# An antibody Fv against a mobile element protein from Hyphomicrobiales

Our target is a mobile element protein from Hyphomicrobiales: MPNEPDSDLGGAAQDETAYLESLIREDFERCHPGETLEDLKRRASFSREDRGLLRDWMAIAVSRAAAERAKRSDFNSAA

Our starting Fv, numbered sequentially along each chain, is: VH: QVQLVQSGAEVKKPGASVKVSCKAFGYTFTSYYIHWVRQAPGQGLEWVGWINPNSGTTKYAQKFQGRVTMTRDTSISTAYMELSRLRSDDTAVYYCARGTGSSGSGLLGVWGQGTMVTVSS VL: DIQMTQSPSSVSASVGDRVTIACRASQDISTLLNWYQQRPGKAPQLLIYAANLLASGVPSRFSGSGSGTDFTLTINSLQPEDFATYYCQQFYNPPLTFGGGTKLEIK

Computed backbone of the complex, before any changes:
Amino acid sequence: MPNEPDSDLGGAAQDETAYLESLIREDFERCHPGETLEDLKRRASFSREDRGLLRDWMAIAVSRAAAERAKRSDFNSAA
Amino acid sequence: QVQLVQSGAEVKKPGASVKVSCKAFGYTFTSYYIHWVRQAPGQGLEWVGWINPNSGTTKYAQKFQGRVTMTRDTSISTAYMELSRLRSDDTAVYYCARGTGSSGSGLLGVWGQGTMVTVSS
Amino acid sequence: DIQMTQSPSSVSASVGDRVTIACRASQDISTLLNWYQQRPGKAPQLLIYAANLLASGVPSRFSGSGSGTDFTLTINSLQPEDFATYYCQQFYNPPLTFGGGTKLEIK
Repeated sequence: MPNEPDSDLGGAAQDETAYLESLIREDFERCHPGETLEDLKRRASFSREDRGLLRDWMAIAVSRAAAERAKRSDFNSAA
Repeated sequence: QVQLVQSGAEVKKPGASVKVSCKAFGYTFTSYYIHWVRQAPGQGLEWVGWINPNSGTTKYAQKFQGRVTMTRDTSISTAYMELSRLRSDDTAVYYCARGTGSSGSGLLGVWGQGTMVTVSS
Repeated sequence: DIQMTQSPSSVSASVGDRVTIACRASQDISTLLNWYQQRPGKAPQLLIYAANLLASGVPSRFSGSGSGTDFTLTINSLQPEDFATYYCQQFYNPPLTFGGGTKLEIK
């Protein structure tokens, strides 16, 4: 997603996508032996059904990221 | 429209084999794994295995290993499941189902109508 | 193998009711759980995937929640066409395994 703040060679522009992918990569690859998340991303460029599958897995990643933020907030509180 | 159409009901004696077919319509057959799932009368669902129609590669549940063979014929967009050395407890409706996308994931979005296989003396 | 346990095994409810069905996995399966609806004499149909994502064409009165080992399917404002058996299914690790089913009867 190239809507990151306009930055030169700072190197931080795509960190959110990489983070989200890290939350699902192991599960995706366990469910699909012999296939990587990068394989799905490649197919999604020309397959409508695989774009849908990728979208579904990224939705899982977003849900997991939200859950992780909630846990950090609770941990940082005097709870 | 995407559809899976299965062969008709079968009645078999113990010790025989059965071969169920699943013909695909409305999509590129080799792009999607076909899963097989069975359901004994009044019982739940049980996964038998999958086949990748492009490569012919298969994976079977351990319970069926050695008795099931999944194949396909890409020229007629048809998958097959053959179960040998049948026993009465193999009596079930056998479904084929297509996953979503071109991976072997267990999201079974399109199902055949089922094939009743009855094994009795 | 990951065992899936559903409760209750059956439930009777009226049109308009809210119904909740539970599914428990024998180990942590993250959110990798699907729900299927099977009407009598028909093949199953995918209803919810990955715990809470609705399949295409599924009415919004259906919802799913949970992660880890405990999952819930909820039907708000029950309709006559919801008479069916519901199955959960994990896709965390092969073999794919299903719950024993919950039969929903409408009165």

All the structures and outcomes here are predictions from a model, not measurements, and real binding may differ.

## The heavy-chain CDR3 at position 105

Our first mutant has alanine in place of heavy-chain Ser105. Taken on its own, this mutation appears binding-neutral in the prediction. The serine rests against the target's His32, while the alanine lies against the target's Asp56, so we seem to be trading one modest contact for another. The starting design remains the parent, by which I mean the best design so far, on which the next mutant is built.

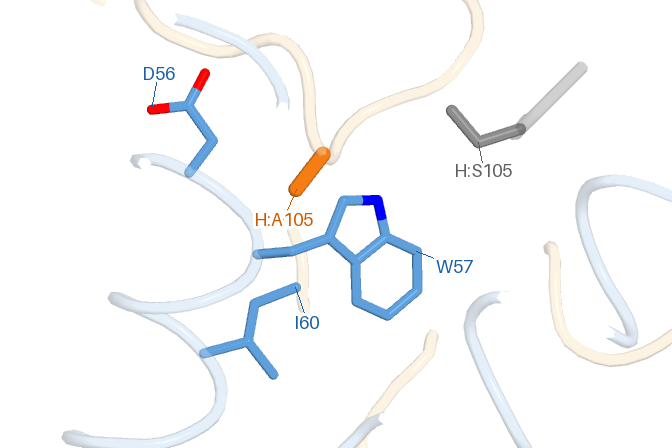
Alanine (orange) in place of heavy-chain Ser105 (gray), with target Asp56, Trp57 and Ile60 (blue) and the old binder laid onto the new pose. Only one of the repeated predictions is pictured each time, with dashes for its possible hydrogen bonds; the discussion ignores those that don't recur across predictions.

## The light-chain CDR1 and CDR3

Now we put tryptophan in place of light-chain Ser30, in CDR1. The predicted verdict for binding is severe impairment. The serine hydrogen-bonds to the target's Arg64, and with tryptophan the Fv can no longer be placed reliably on the target. My inference is that this site has little room for anything larger than serine. We keep the parent.

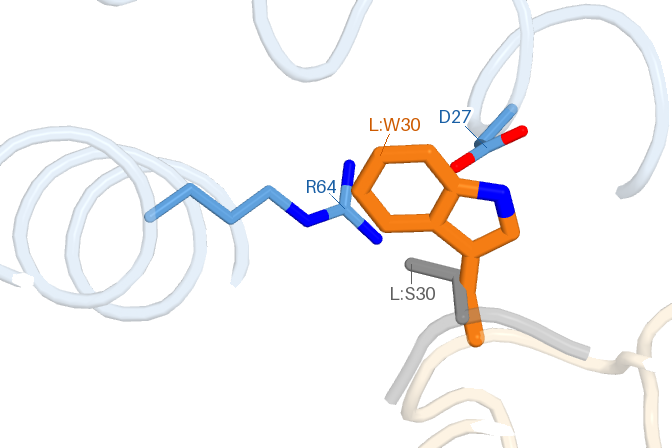
Tryptophan in place of light-chain Ser30, with target Asp27 and Arg64.

Over in CDR3, consider histidine in place of light-chain Phe91. Predicted binding drops sharply. The phenylalanine only grazes the target's Cys31 and Trp57, yet this mutant has no dependable pose. Perhaps a nonpolar ring helps shape the binding surface in a way that a polar ring cannot. Phenylalanine stays.

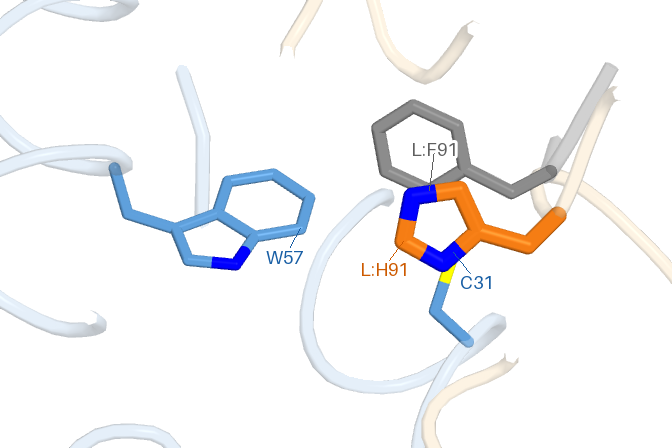
Histidine in place of light-chain Phe91, with target Cys31 and Trp57.

What about asparagine in place of light-chain Phe91? By itself, it appears to strongly disfavor modelled binding. The ring beside the target's Cys31 and Trp57 gives way to a small amide, and again no trustworthy complex emerges. Both replacements are smaller and more polar than phenylalanine, which suggests a need for hydrophobic bulk. The parent is unchanged.

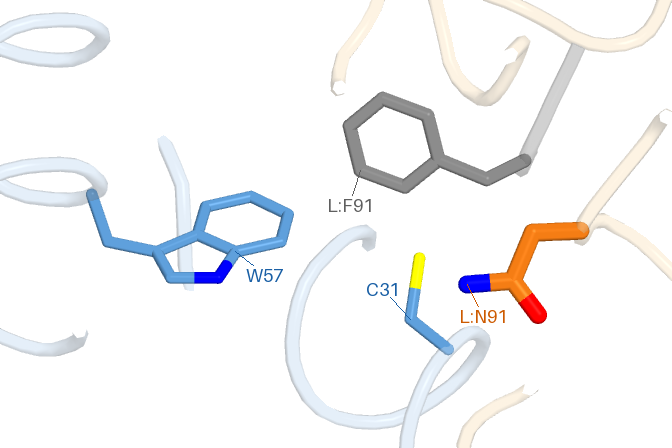
Asparagine in place of light-chain Phe91, with target Cys31 and Trp57.

## The CDR1 and CDR3 loops of both chains

Next we change both CDR3 loops, with asparagine in place of heavy-chain Ser105 and phenylalanine in place of light-chain Tyr92. The computed verdict is essentially no change. The asparagine only brushes the target's His32, Leu53 and Trp57. The phenylalanine keeps tyrosine's packing against the target's Arg30 and hydrogen-bonds to it through the backbone, while light-chain Asn93 loses its contact with that arginine. Gains and losses may cancel, and we carry neither mutation forward.

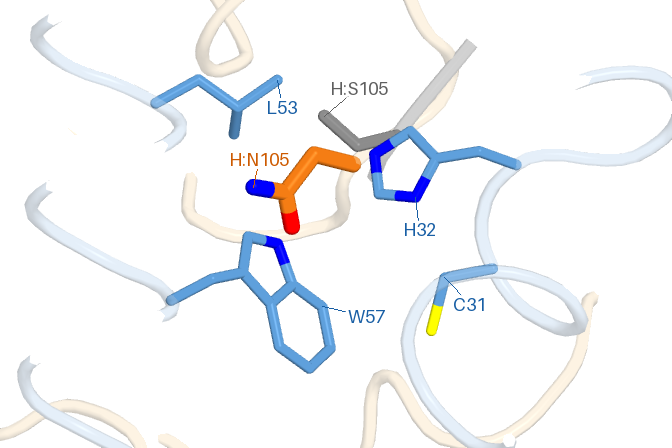
Asparagine in place of heavy-chain Ser105, with target Cys31, His32, Leu53 and Trp57.

Now take arginine in place of heavy-chain Tyr32, in CDR1, together with glycine in place of heavy-chain Ser102, in CDR3. Given this pair, predicted binding rises. Like the tyrosine, the arginine lies against the target's Glu49, but it adds a hydrogen bond to that residue's backbone and a salt bridge to the target's Asp50. The glycine gives up serine's hydrogen bonds to target Arg43 and Asp50, merely skimming Glu35 and Leu53, and the pose shifts. A positive charge makes sense at this acidic patch, though this mutant cannot tell us which mutation deserves the credit. It becomes the parent.

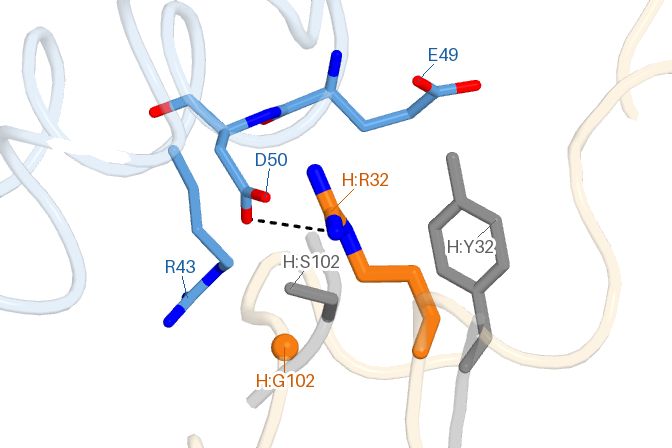
Arginine in place of heavy-chain Tyr32 and glycine in place of heavy-chain Ser102, with target Arg43, Glu49 and Asp50.

Then comes histidine in place of heavy-chain Thr100, in CDR3. Taken alone, it looks neutral for computed binding. A glancing contact with the target's Leu53 becomes a glancing contact with its Asp56. Elsewhere, heavy-chain Thr28 gains a hydrogen bond to target Glu49, while heavy-chain Ser105 comes away from target His32. We keep the threonine.

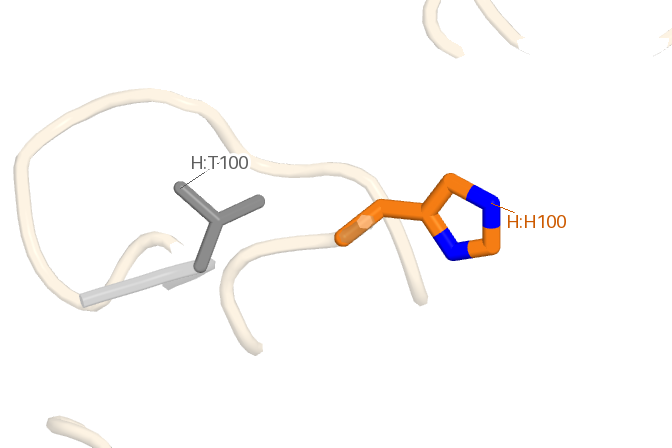
Histidine in place of heavy-chain Thr100, with the old binder laid onto the new pose and no target residue near enough to draw.

If we introduce aspartate in place of light-chain Ser30, the expected verdict is a large impairment. You might imagine serine's hydrogen bond to the target's Arg64 turning into a salt bridge, but no reliable pose comes out. The target's Asp27 is also nearby, so a larger, negatively charged side chain may be both crowded and repelled. Serine stays.

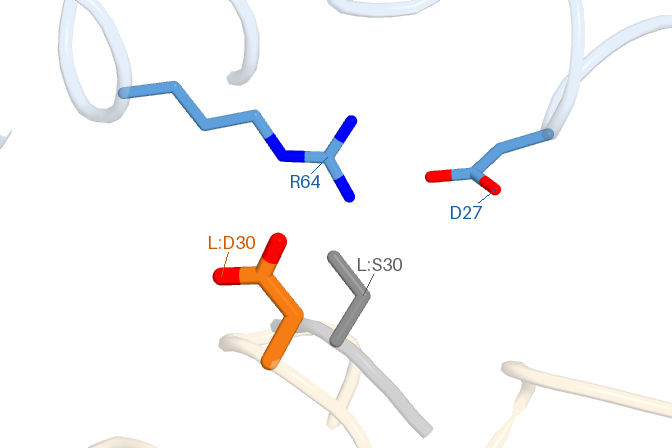
Aspartate in place of light-chain Ser30, with target Asp27 and Arg64.

With phenylalanine in place of heavy-chain Gly101, in CDR3, predicted binding stays level. The glycine hardly reaches the target's His32 and Leu53, whereas the ring settles against its Leu53, Asp56, Trp57 and Ile60. Light-chain Phe91 also gains packing against target Cys31, and heavy-chain Ser105 loses its contact with target His32. The contacts do not explain why so much added packing brings no benefit. We stay with the parent.

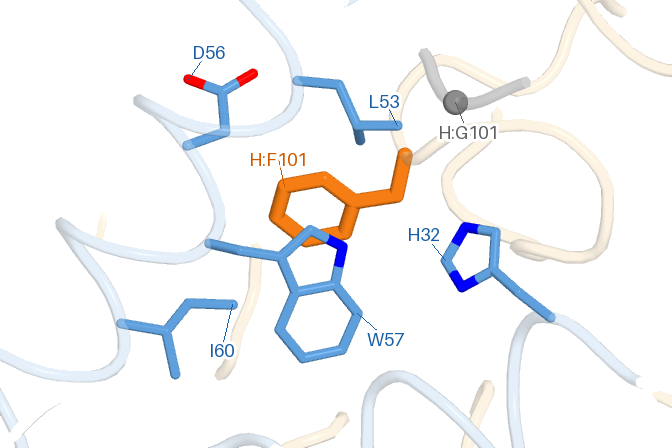
Phenylalanine in place of heavy-chain Gly101, with target His32, Leu53, Asp56, Trp57 and Ile60.

Further along that loop, we put lysine in place of heavy-chain Gly104 and arginine in place of heavy-chain Ser105. Together, they are predicted to strongly disfavor binding. In the parent, the glycine skims the target's Cys31 and His32, and the serine leans on that histidine. The mutant has no credible pose. Long, positive side chains may not fit, or the loop may need glycine's flexibility, and we cannot blame either mutation alone. Neither is kept.

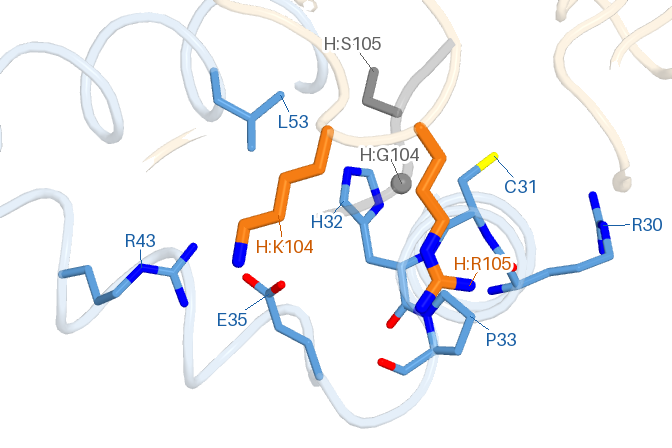
Lysine in place of heavy-chain Gly104 and arginine in place of heavy-chain Ser105, laid onto the parent's pose, with target residues including Cys31, His32 and Glu35.

Suppose we put phenylalanine in place of light-chain Ser30. The modelled verdict is severe impairment. The hydroxyl that bonds to the target's Arg64 is gone, and the placement of the Fv becomes uncertain. Tryptophan, aspartate and phenylalanine all fare alike, so I infer that this site prefers something small, polar and uncharged. The parent keeps its serine.

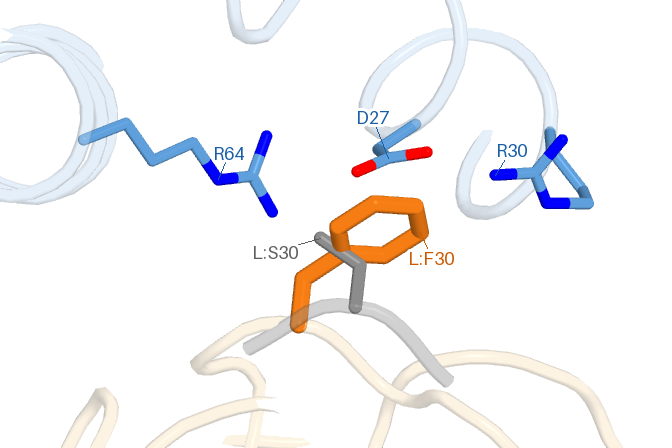
Phenylalanine in place of light-chain Ser30, with target Asp27, Arg30 and Arg64.

The next mutant has tyrosine in place of heavy-chain Arg32 and, in CDR3, lysine in place of heavy-chain Gly99. Computed binding drops. The tyrosine still lies against the target's Glu49, but the bond to its backbone and the salt bridge to target Asp50 are lost. The lysine hydrogen-bonds to the backbone of target Cys31, where glycine has no steady contact. The pose also shifts, costing heavy-chain Ser105, light-chain Thr31 and light-chain Leu32 their contacts with target His32, Arg64 and Trp57, respectively. Either mutation could contribute, and we leave both behind.

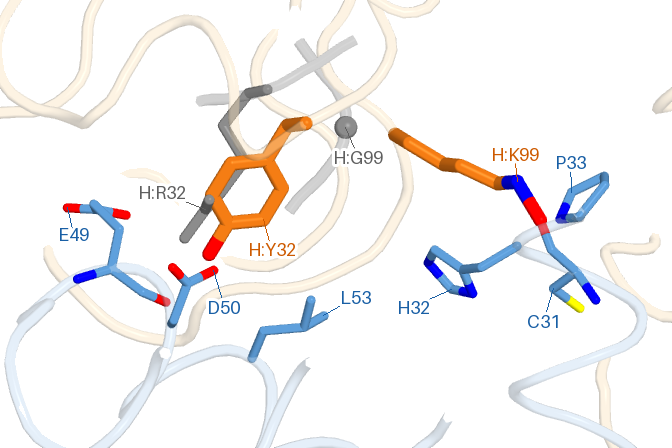
Tyrosine in place of heavy-chain Arg32 and lysine in place of heavy-chain Gly99, with target residues including Cys31, Glu49 and Asp50.

Now consider threonine in place of heavy-chain Ser103, in CDR3. On its own, it appears to favor binding in the prediction. The contacts do not show us why. The serine rests on the target's His32, while the threonine only brushes that residue and Leu53. Heavy-chain Ser105 also leaves target His32, and light-chain Tyr92 loses a backbone hydrogen bond to target Arg30. Possibly the branched side chain steadies the loop. This mutant becomes the parent.

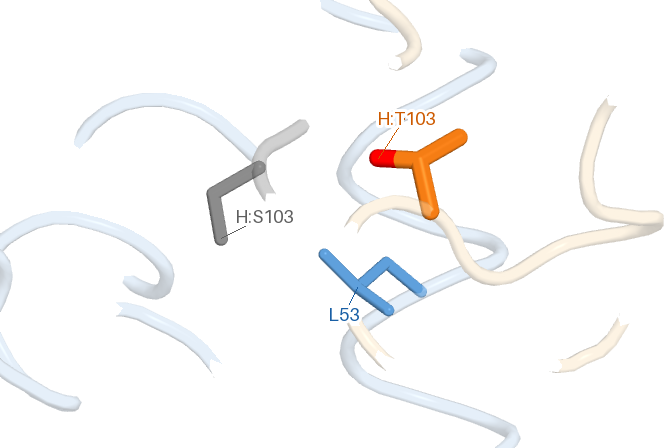
Threonine in place of heavy-chain Ser103, with target Leu53 and the old binder laid onto the new pose.

## Along the target's helical face, from Glu49 to Ile60

Here we combine glutamate in place of light-chain Tyr49, a framework residue, with leucine in place of light-chain Phe91. The predicted verdict is major impairment. In the parent, the tyrosine lies against the target's Asp56 and hydrogen-bonds to it, and the phenylalanine presses on the target's Trp57. The mutant cannot be positioned with confidence. Glutamate could repel the aspartate, and leucine removes an aromatic ring, but we cannot separate those effects. We keep neither.

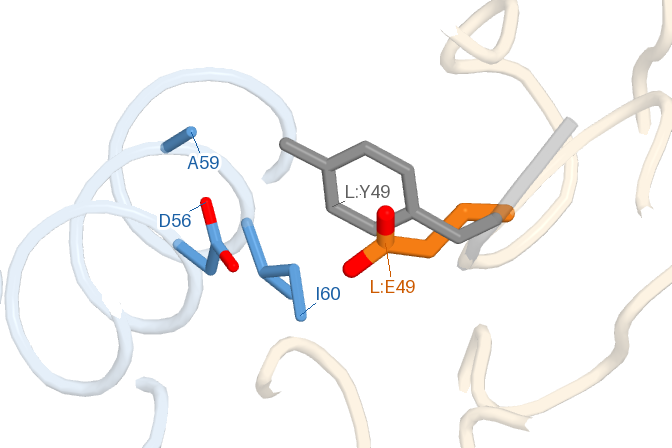
Glutamate in place of light-chain Tyr49, with target Asp56, Ala59 and Ile60.

Next is tyrosine in place of heavy-chain Arg32, this time alone. Modelled binding drops. The tyrosine preserves both the packing against the target's Glu49 and the hydrogen bond to its backbone, but it cannot form the salt bridge to target Asp50. New hydrogen bonds, from heavy-chain Thr103 to target Glu35 and from the backbone of light-chain Tyr92 to target Arg30, do not make up the difference. This points to arginine's charge as its useful feature, and arginine stays.

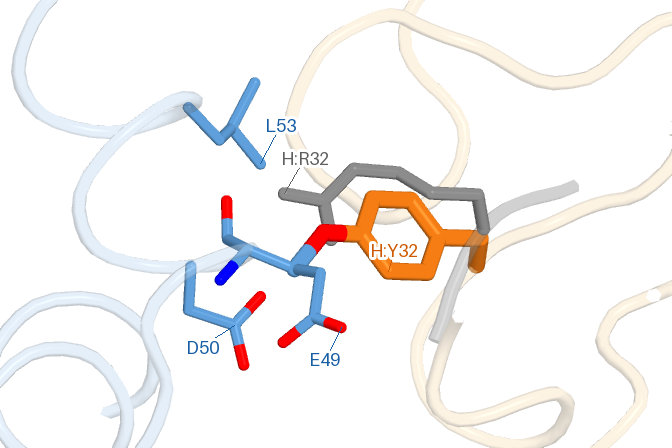
Tyrosine in place of heavy-chain Arg32, with target Glu49, Asp50 and Leu53.

What about tryptophan in place of light-chain Phe91? Taken by itself, it is predicted to favor binding. Where phenylalanine rests against the target's Trp57, the larger ring also reaches its Cys31 and Ile60. Nearby, light-chain Ser30 gains a hydrogen bond to target Asp27, and light-chain Tyr92 gains one to target Arg30. Set beside histidine and asparagine, this suggests a hydrophobic patch best covered by a broad aromatic ring. This mutant becomes the parent.

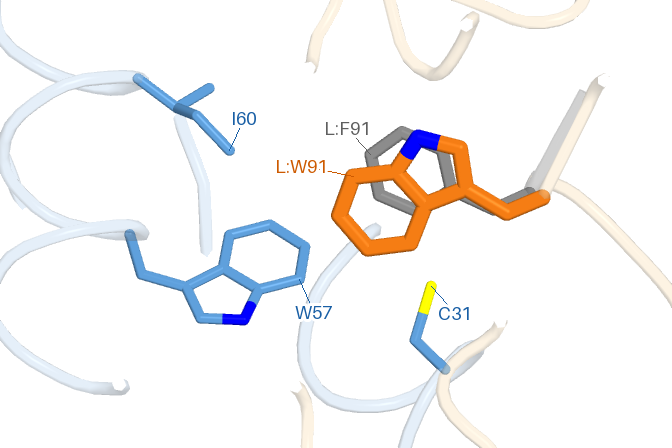
Tryptophan in place of light-chain Phe91, with target Cys31, Trp57 and Ile60.

If we now put tyrosine in place of heavy-chain Arg32 and serine in place of heavy-chain Gly102, the computed verdict is impairment. The tyrosine stays against the target's Glu49 but lacks the backbone bond and the salt bridge to target Asp50. The serine hydrogen-bonds to target Arg43, heavy-chain Thr28 bonds to target Glu49, and heavy-chain Thr103 both bonds to and rests on target His32. Once more, added hydrogen bonds seem a poor substitute for the charge pair. We keep the parent.

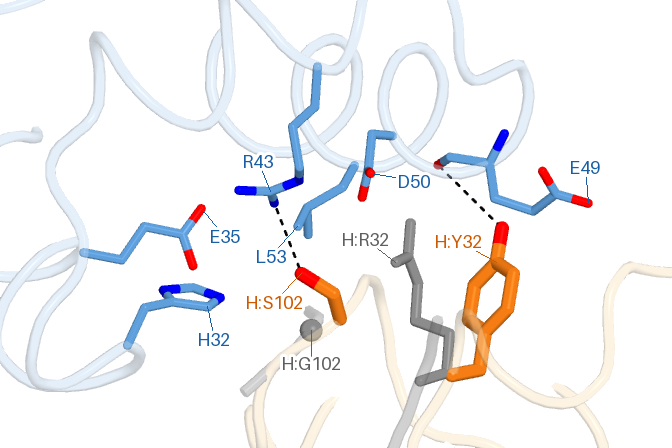
Tyrosine in place of heavy-chain Arg32 and serine in place of heavy-chain Gly102, with target residues including Arg43, Glu49 and Asp50.

## The interface as a whole

The best design in this series carries heavy-chain Arg32, Gly102 and Thr103, along with light-chain Trp91. It is predicted to bind far better than the starting design, with moderate confidence in the modelled interface.

Its sequence is: VH: QVQLVQSGAEVKKPGASVKVSCKAFGYTFTSRYIHWVRQAPGQGLEWVGWINPNSGTTKYAQKFQGRVTMTRDTSISTAYMELSRLRSDDTAVYYCARGTGGTGSGLLGVWGQGTMVTVSS VL: DIQMTQSPSSVSASVGDRVTIACRASQDISTLLNWYQQRPGKAPQLLIYAANLLASGVPSRFSGSGSGTDFTLTINSLQPEDFATYYCQQWYNPPLTFGGGTKLEIK

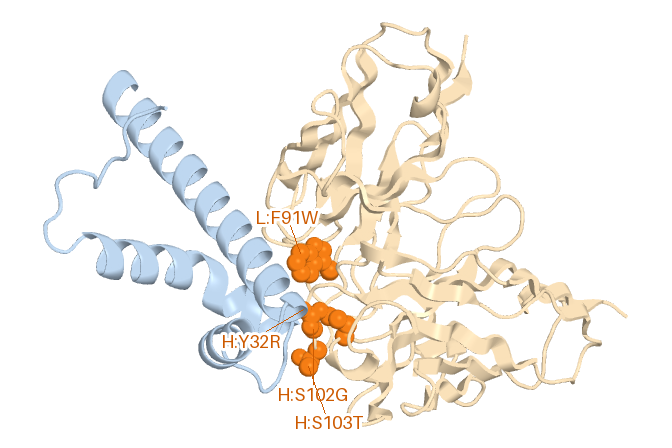
The whole final complex, with the target in pale blue, the binder in pale orange and the side chains that differ from the start as orange spheres.

So what does this target want? The predictions favor arginine at heavy-chain position 32, facing the target's acidic Glu49 and Asp50, and a large aromatic side chain at light-chain position 91, covering the target's Cys31, Trp57 and Ile60. They favor a small, neutral serine at light-chain position 30, bonding to target Asp27 and Arg64. Light-chain Tyr49 and Tyr92 engage target Asp56 and Arg30, although neither is tested alone.

In the heavy-chain CDR3, the predictions prefer threonine at 103, which bonds to target Glu35 in the final complex. Glycine at 102 has no separately shown benefit, and extra bulk at 100 or 101 buys nothing. They argue against bulky or acidic residues at light-chain 30 and smaller polar ones at light-chain 91. They also disfavor pairing light-chain Glu49 with Leu91, or heavy-chain Lys104 with Arg105.